Side-chain substitutions in a minibinder against an archaeal thioredoxin

A binder at this site had to meet a chemically mixed surface, where a tryptophan and several aliphatic side chains lay among charged groups and exposed loop backbone. Covering any of these displaces water, with a different gain or cost for each. The target was a thioredoxin family protein from a Candidatus Helarchaeota archaeon, and the binder was a helical miniprotein of 89 residues.

Target sequence, possibly one domain of the protein: MVKEFMEAEFKELIEKEPLVLVDYSAVWCGPCKMQHEVLDELEKKLDNVKIITIDIDKNLRMAQELSIHAVPTLQFFKDGKLVVFKTDEGDIDRLVGLRSADILEDLINRLAQQETEESA

Starting binder: GEELEEEVLKDIKLFMSRMMYYLKYGDPEDEAELRESMEKMMETLEELLKEKGVSEEKAEELKREFRRMMKEKLEEFRKRMEKKKRKKR

Predicted complex (target, then binder):
């Protein structure tokens, strides 16, 4: 079961864990319930990622500082750094909207086995 | 003080805008789902107002405004569903 975290615990976790998947959620958000089910399945299946949920209404300052305006929203942190994905439309640092287990599992496995891209 | 009150109002405004965005684009399946989301939104607002120590007078004002906004969205949803029912017939 994916655990809900508060802002203070979040900073410590990001530094501690090699790969973290963060689910920004709200209790009033219908699709967030489905996202939680997907994440619970992934947590049971995978051991190469730490998955957490942050309730944006309980962590208003954090949500504001990170510009989380829609839920569900997902972010990855690898080796203490926010993961940025390059796309044709520019760089993105989050996935907005419900994402399937297949898509997330693929991303998790790729990120867990790759070094952060800094042009070695 | 006023600085705290304004910071709290800014948080509430952001909270409400995220909820309004969801109500506009979330595409609930039926009225029951929409009403459940709205009920939880009001509960979350009440908890936020209590946690932030907002005066009783201001809290009631904000809750009334939020209820008004939710009522408008519910009416818009009902009109869309009524339009769908006519096309199915």
């Amino acid at each position: 079961m994916v655990k809900e975290f508060m802002e203070a615990e979040f900073k410590e976790l990001i530094e501690k864990e090699p790969l973290v998947l963060v689910d920004y959620s709200a209790v009033w958000c219908g699709p967030c319930k489905m996202q939680h089910e997907v994440l619970d399945e992934l947590e049971k299946k995978l051991d190469n990622v730490k998955i957490i949920t942050i309730d944006i209404d309980k962590n208003l300052r954090m949500a504001q500082e990170l510009s989380i305006h829609a839920v569900p929203t997902l972010q990855f942190f690898k080796d203490g750094k926010l993961v940025v994905f390059k796309t044709d439309e520019g760089d993105i640092d989050r996935l907005v909207g419900l994402r399937s287990a297949d898509i997330l599992e693929d991303l998790i496995n790729r990120l867990a086995q790759q070094e952060t891209e800094e042009s070695a | 003080g006023e600085e705290l009150e304004e910071e709290v109002l800014k948080d509430i405004k952001l909270f409400m805008s995220r909820m309004m965005y969801y109500l506009k684009y979330g595409d609930p399946e039926d009225e029951a789902e929409l009403r459940e989301s709205m009920e939880k939104m009001m509960e979350t607002l009440e908890e936020l107002l209590k946690e932030k120590g907002v005066s009783e007078e201001k809290a009631e004002e904000l809750k009334r405004e939020f209820r008004r906004m939710m009522k408008e969205k519910l009416e818009e949803f009902r009109k869309r569903m009524e339009k769908k029912k006519r096309k199915k017939r």

Every structure and outcome here was predicted by computation, and none was measured.

Trial 1 combined Y22R in binder helix 1 with E36G in helix 2. Y22 had rested on target W28, C29 and P31 and hydrogen-bonded to the G30 backbone, while E36 had formed a salt bridge with target K33. The variant underperformed the starting design by a wide margin in silico and could not be placed reliably on the target. Losing the ring, losing the salt bridge and putting flexible glycine in a helix could each have contributed.

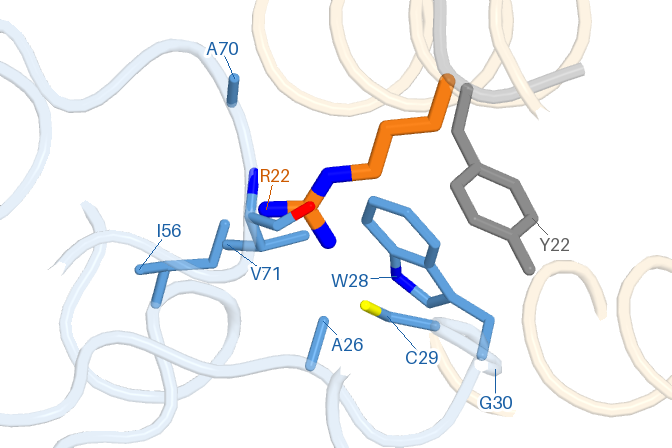
Y22R is shown near target W28, C29 and G30, with the old side chain gray, the new one orange and target residues blue. In every panel, a dashed line is a polar contact in that particular model; some don't hold up in repeat predictions, and the text doesn't count them.

Trial 2 tried Y22F at the same tyrosine, together with K40R in helix 2, where the lysine had lain against target V27 and W28. In silico it greatly underperformed the start, and no dependable pose emerged. Phenylalanine lacks the tyrosine hydroxyl, and arginine has a bulkier tip than lysine, so either conservative change may have upset the fit around the target's tryptophan loop.

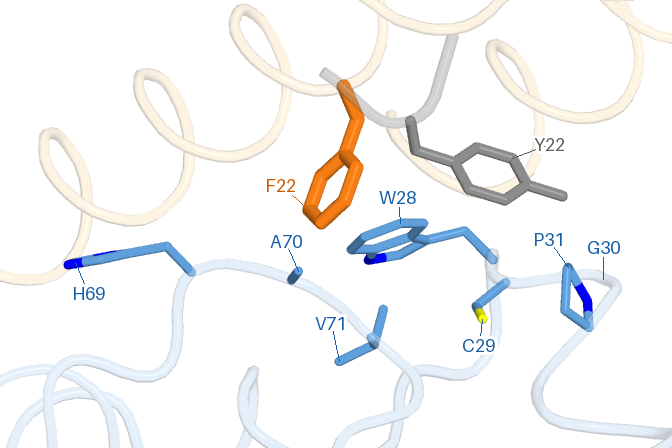
Y22F is shown beside target W28, C29, G30 and P31.

Trial 3 made L14Q in helix 1 and T44Y in helix 2, replacing residues that had touched target Q64 and D57, respectively. The pair underperformed heavily in silico, leaving the binder's position uncertain. A polar amide may have been a poor replacement for leucine, or the tyrosine may have been too large for the threonine's space.

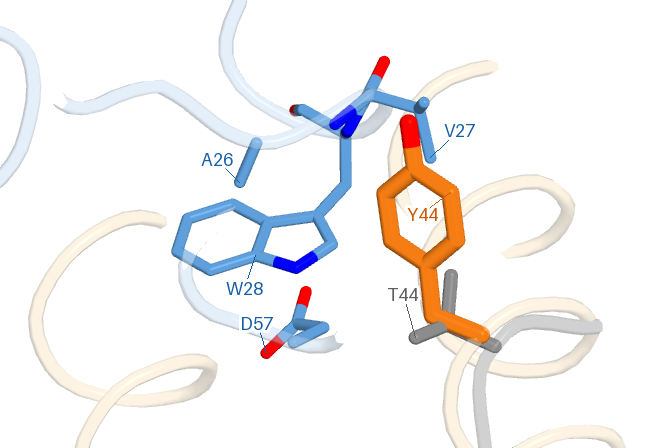
T44Y is shown with target V27, W28 and D57.

Trial 4 paired R18H with Y22I, both in helix 1. The old residues had hydrogen-bonded to the target backbone, the arginine at I68 and the tyrosine at G30. This variant also underperformed the start severely in silico, with no trustworthy pose. The shorter replacements may have been unable to reach the same target groups.

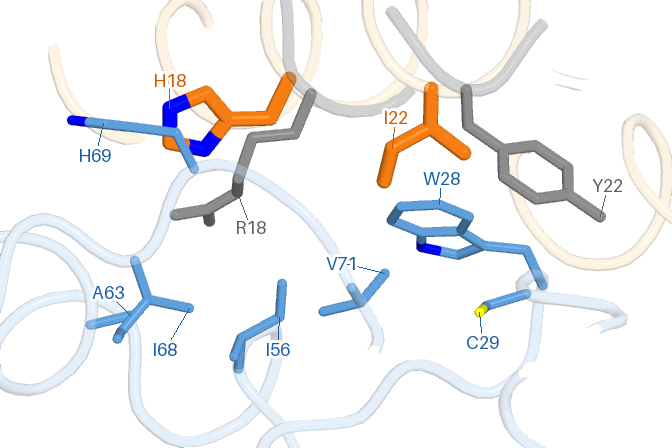
R18H and Y22I are shown among target W28, C29, I56 and I68.

Trial 5 reversed two charges through E7R and K52E. In helix 1, E7 had made a salt bridge with target R61, whereas K52 in helix 2 had no regular partner on the target. The design underperformed in silico, and its placement was unresolved. Repulsion between the new arginine and target R61 was a plausible cause, though an effect of K52E could not be excluded.

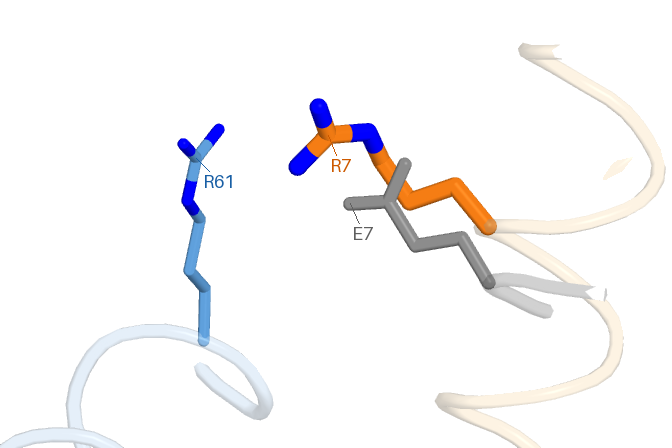
E7R is shown with target R61.

Trial 6 introduced K10R and M19I in helix 1. The lysine had only grazed target Q64, and the methionine had leaned on target W28. The variant outperformed the start in silico and became the running best, carrying both substitutions forward. Binder I19 still met the tryptophan and R10 had no persistent target contact, so the contacts did not explain the gain.

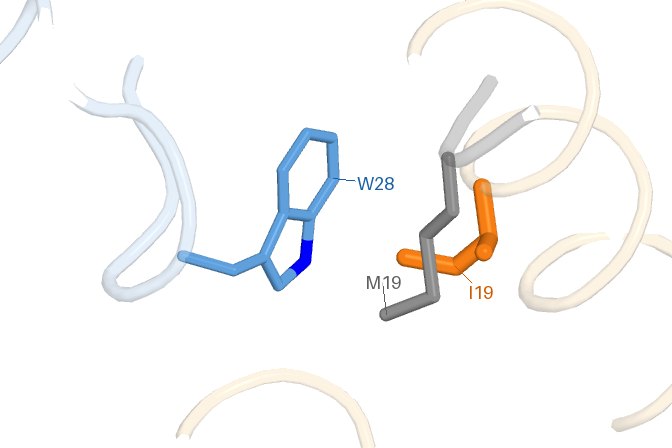
M19I is shown against target W28.

Trial 7 combined D11S and R18T in helix 1 with E36A in helix 2. D11 had touched target L60, R18 had contacted target I56 and the I68 backbone, and E36 had paired with target K33. In silico, the result underperformed the running best by a large margin and had no reliable pose. Trimming all three side chains probably removed too much contact, although their separate costs were unknown.

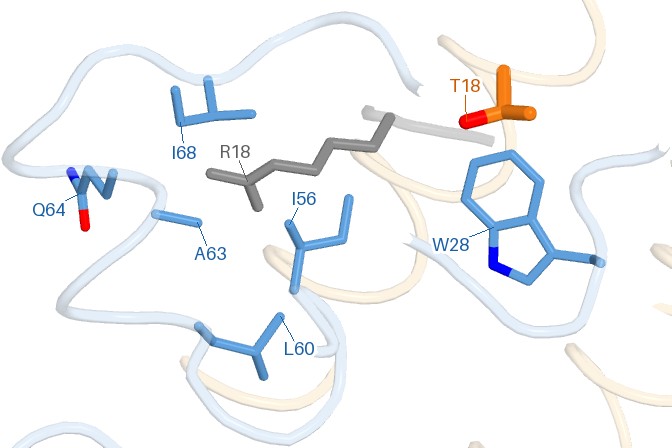
R18T is shown near target W28, I56 and I68.

Trial 8 made I19V in helix 1 and M41Y in helix 2, changing two residues that had both pressed on target W28. It strongly underperformed in silico, and the prediction settled on no clear arrangement. Valine shortens the reach of one side chain, while a rigid tyrosine ring may not mould around tryptophan as methionine can.

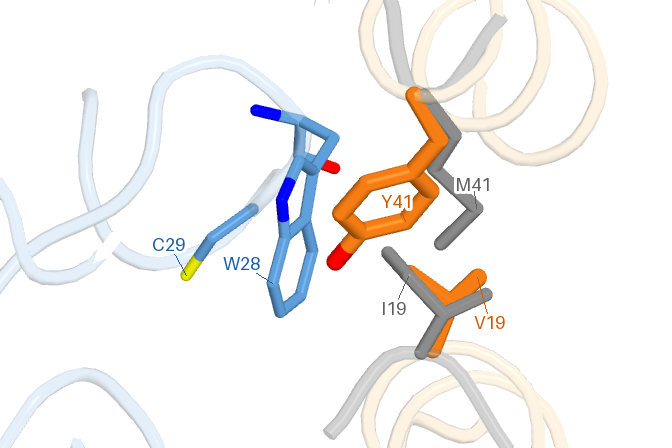
M41Y and I19V are shown with target W28 and C29.

Trial 9 placed R18L and Y21P in helix 1. R18 had met target I56 and bonded to the I68 backbone, and Y21 had lain on target A70. The variant roughly matched the running best in silico and was not kept. Binder L18 sat against target I56 and H69, P21 only brushed that histidine, and binder D11 lost contact with target L60. The arginine's hydrogen bond thus seemed replaceable by nonpolar packing, and any benefit of leucine may have been masked by proline, which tends to disrupt helices.

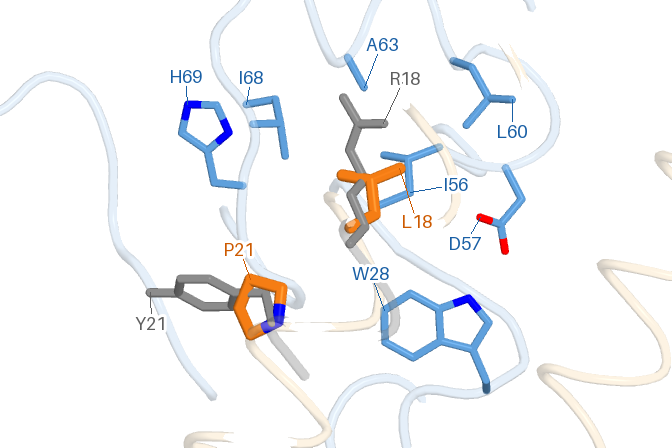
R18L and Y21P are shown near target I56, I68 and H69.

Trial 10 brought together L14I, F15L and R18L along helix 1. L14 had contacted target L60 and Q64, F15 had lain against target D57, and R18 had engaged target I56 and I68. This combination outperformed the running best in silico, and all three substitutions were carried forward. I14 now spanned target L60, R61 and Q64, L15 met target L60, and L18 nestled against target W28, I56 and H69. Binder R10 also gained contact with target R61 and a hydrogen bond to Q64, and binder T44 reached target W28. The aliphatic trio probably fitted the nonpolar patch more closely, but no single member could take the credit.

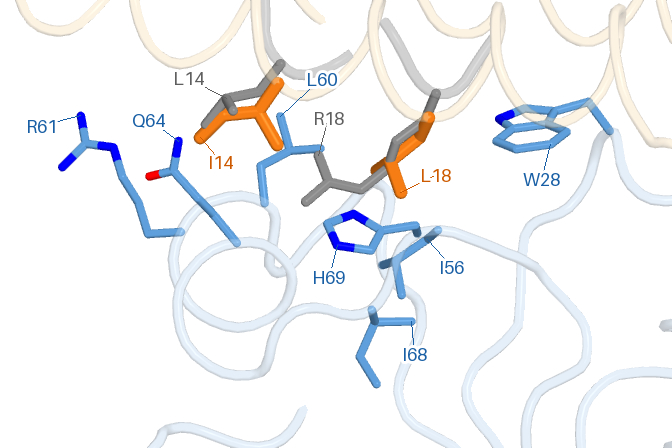
R18L and L14I are shown with target W28, I56, L60, Q64 and H69.

Trial 11 made R10Q and D11K. R10 had lain against the like-charged target R61 and hydrogen-bonded to target Q64, while D11 by then formed a salt bridge with that same arginine. The variant underperformed sharply in silico, and the binder shifted on the target. Q10 touched target L60 and A63 and hydrogen-bonded to H69 and the I68 backbone, while K11 paired with target D57 and touched L60. Binder I14 left target L60 and Q64 for W28 and I56, binder L15 lost target L60, and binder S17 reached target A70. The charge reversal may have drawn the helix out of register, with the new polar bonds failing to compensate.

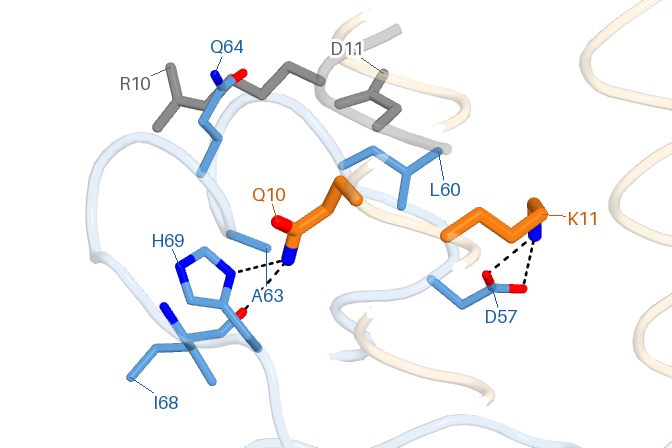
R10Q and D11K are shown among target D57, L60, I68 and H69.

Trial 12 combined I14S and Y22Q. I14 had covered target L60, R61 and Q64, and Y22 had rested on target W28 and C29. In silico the design greatly underperformed the running best. S14 scarcely reached target L60, Q22 kept the tyrosine's partners, and binder R10 lost its hold on target R61 and Q64. Reduced nonpolar coverage was the likely reason, most visibly at binder position 14, though the missing ring may also have mattered.

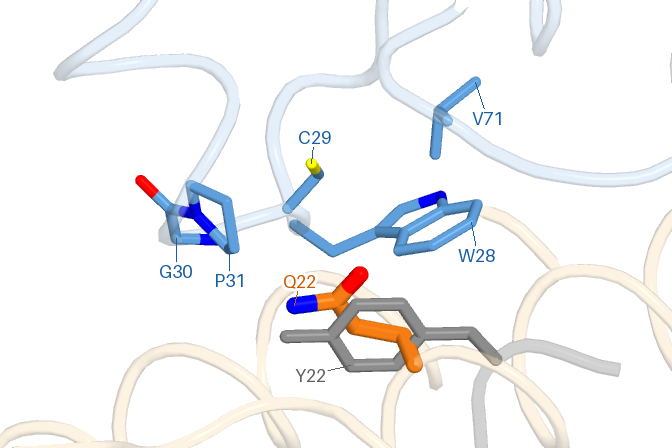
Y22Q is shown beside target W28, C29 and P31.

Trial 13 made Y21D, Y22K and K40A. Y21 had contacted target H69 and A70, Y22 had touched target W28 and C29, and K40 had lain on target W28, close to the like charge of K33. The variant underperformed by a wide margin in silico and yielded no credible pose. Exchanging two rings for charged groups while shortening the lysine probably stripped packing from both target loops.

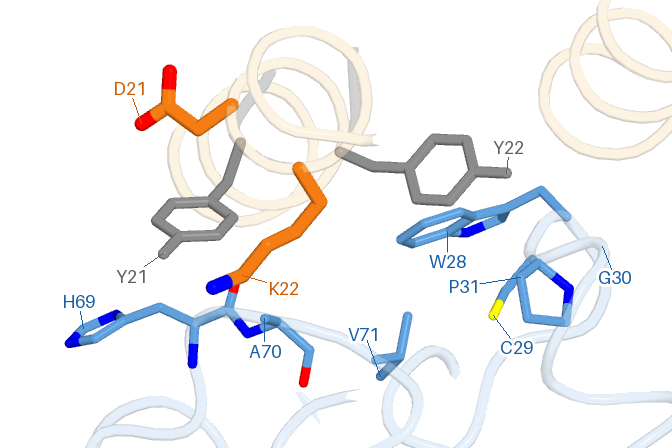
Y22K and Y21D are shown with target W28, C29, H69 and A70.

Trial 14 tested R10E with K73E. R10 had contacted target R61 and Q64, whereas K73 in helix 3 had no lasting target contact. Performance in silico was about level with the running best, which stayed in place. E10 still lay against target R61 and hydrogen-bonded to Q64. Removing the like-charge pairing brought no evident gain, suggesting that it had cost little.

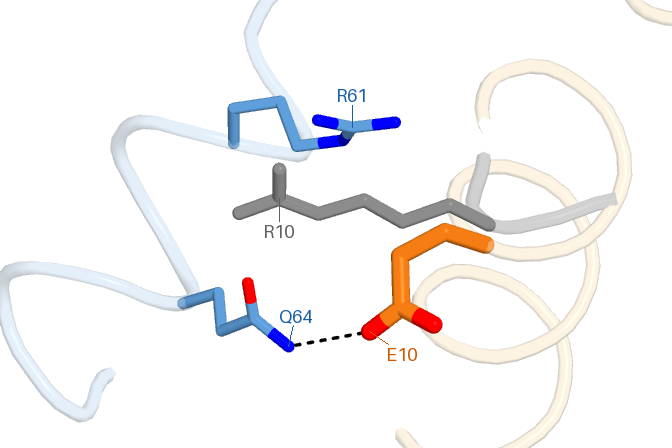
R10E is shown with target R61 and Q64.

Trial 15 paired E7D with I19M, which restored the original methionine. E7 had by then only skimmed target R61, and I19 had rested on target W28. The variant outperformed the running best in silico and replaced it, keeping both substitutions. D7 and M19 made the same contacts as their predecessors. Elsewhere, binder Y22 regained target P31, binder K40 was no longer near target K33, and binder R10 lost its hydrogen bond to target Q64. A small adjustment in seating may have helped, but since exchanges in both directions at binder position 19 accompanied gains, neither residue was shown to be superior.

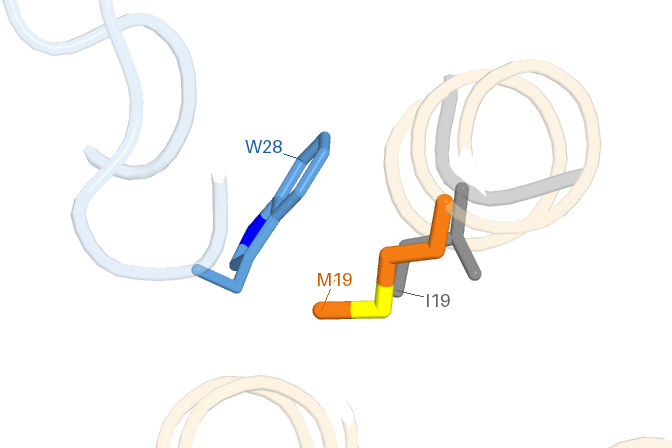
I19M is shown against target W28.

Trial 16 made R10K and S17D in helix 1. R10 had lain beside target R61, and S17 had no consistent target partner. The design performed about equally in silico and was not adopted. K10 kept the like-charge contact, D17 found no steady partner, and binder D7 gained a backbone hydrogen bond with target R61. Both substituted positions appeared tolerant of these changes.

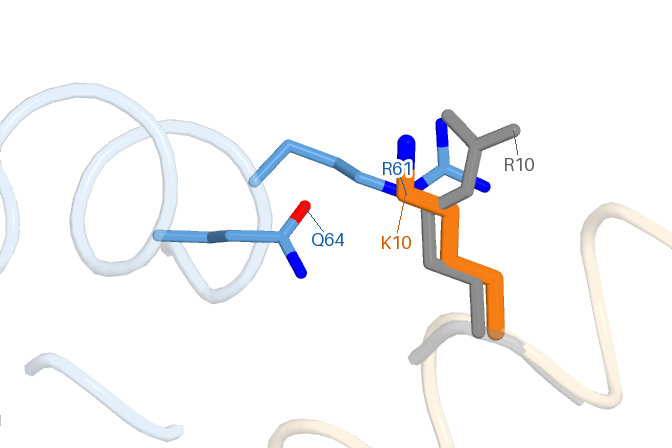
R10K is shown near target R61 and Q64.

The overall best was the design from trial 15, which differed from the start by E7D, K10R, L14I, F15L and R18L. It far outperformed the starting binder in silico, and its interface was predicted with confidence.

Final binder: GEELEEDVLRDIKILMSLMMYYLKYGDPEDEAELRESMEKMMETLEELLKEKGVSEEKAEELKREFRRMMKEKLEEFRKRMEKKKRKKR

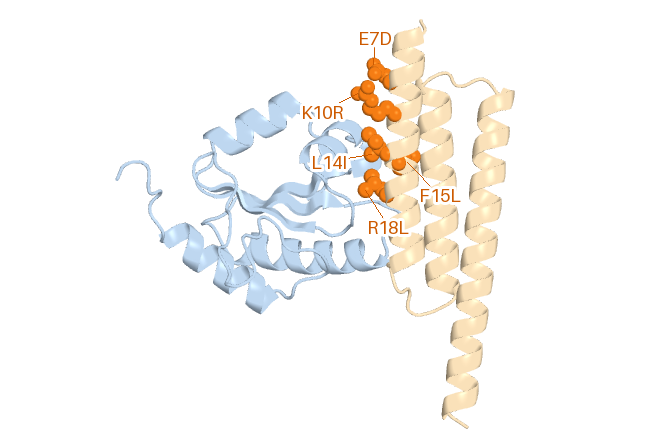
The whole final complex is shown with the target pale blue, the binder pale orange and the side chains that differ from the start as orange spheres.

The predictions favored a binder that surrounded target W28 and covered neighboring I56 and L60 with nonpolar side chains. On binder helix 1, that meant aliphatic I14, L15 and L18 as a group, methionine or isoleucine at 19, and tyrosine at 22 to meet the target from W28 to P31. Every variant lacking that tyrosine fared far worse, although each carried another substitution too. On helix 2, the favored design kept binder K40, M41 and T44 against target W28, a small hydrogen-bonding S37 at that tryptophan's backbone, and binder L48 against target L60.

At the edge of the interface, the predictions favored keeping acidic residues at binder positions 7 and 11, near target R61, while position 10 accepted either charge. With the caution that substitutions were always tested in combination, they disfavored positive charge at binder positions 7 and 11, polar residues at 14, histidine or threonine at 18, and bulky tyrosine at 41 or 44.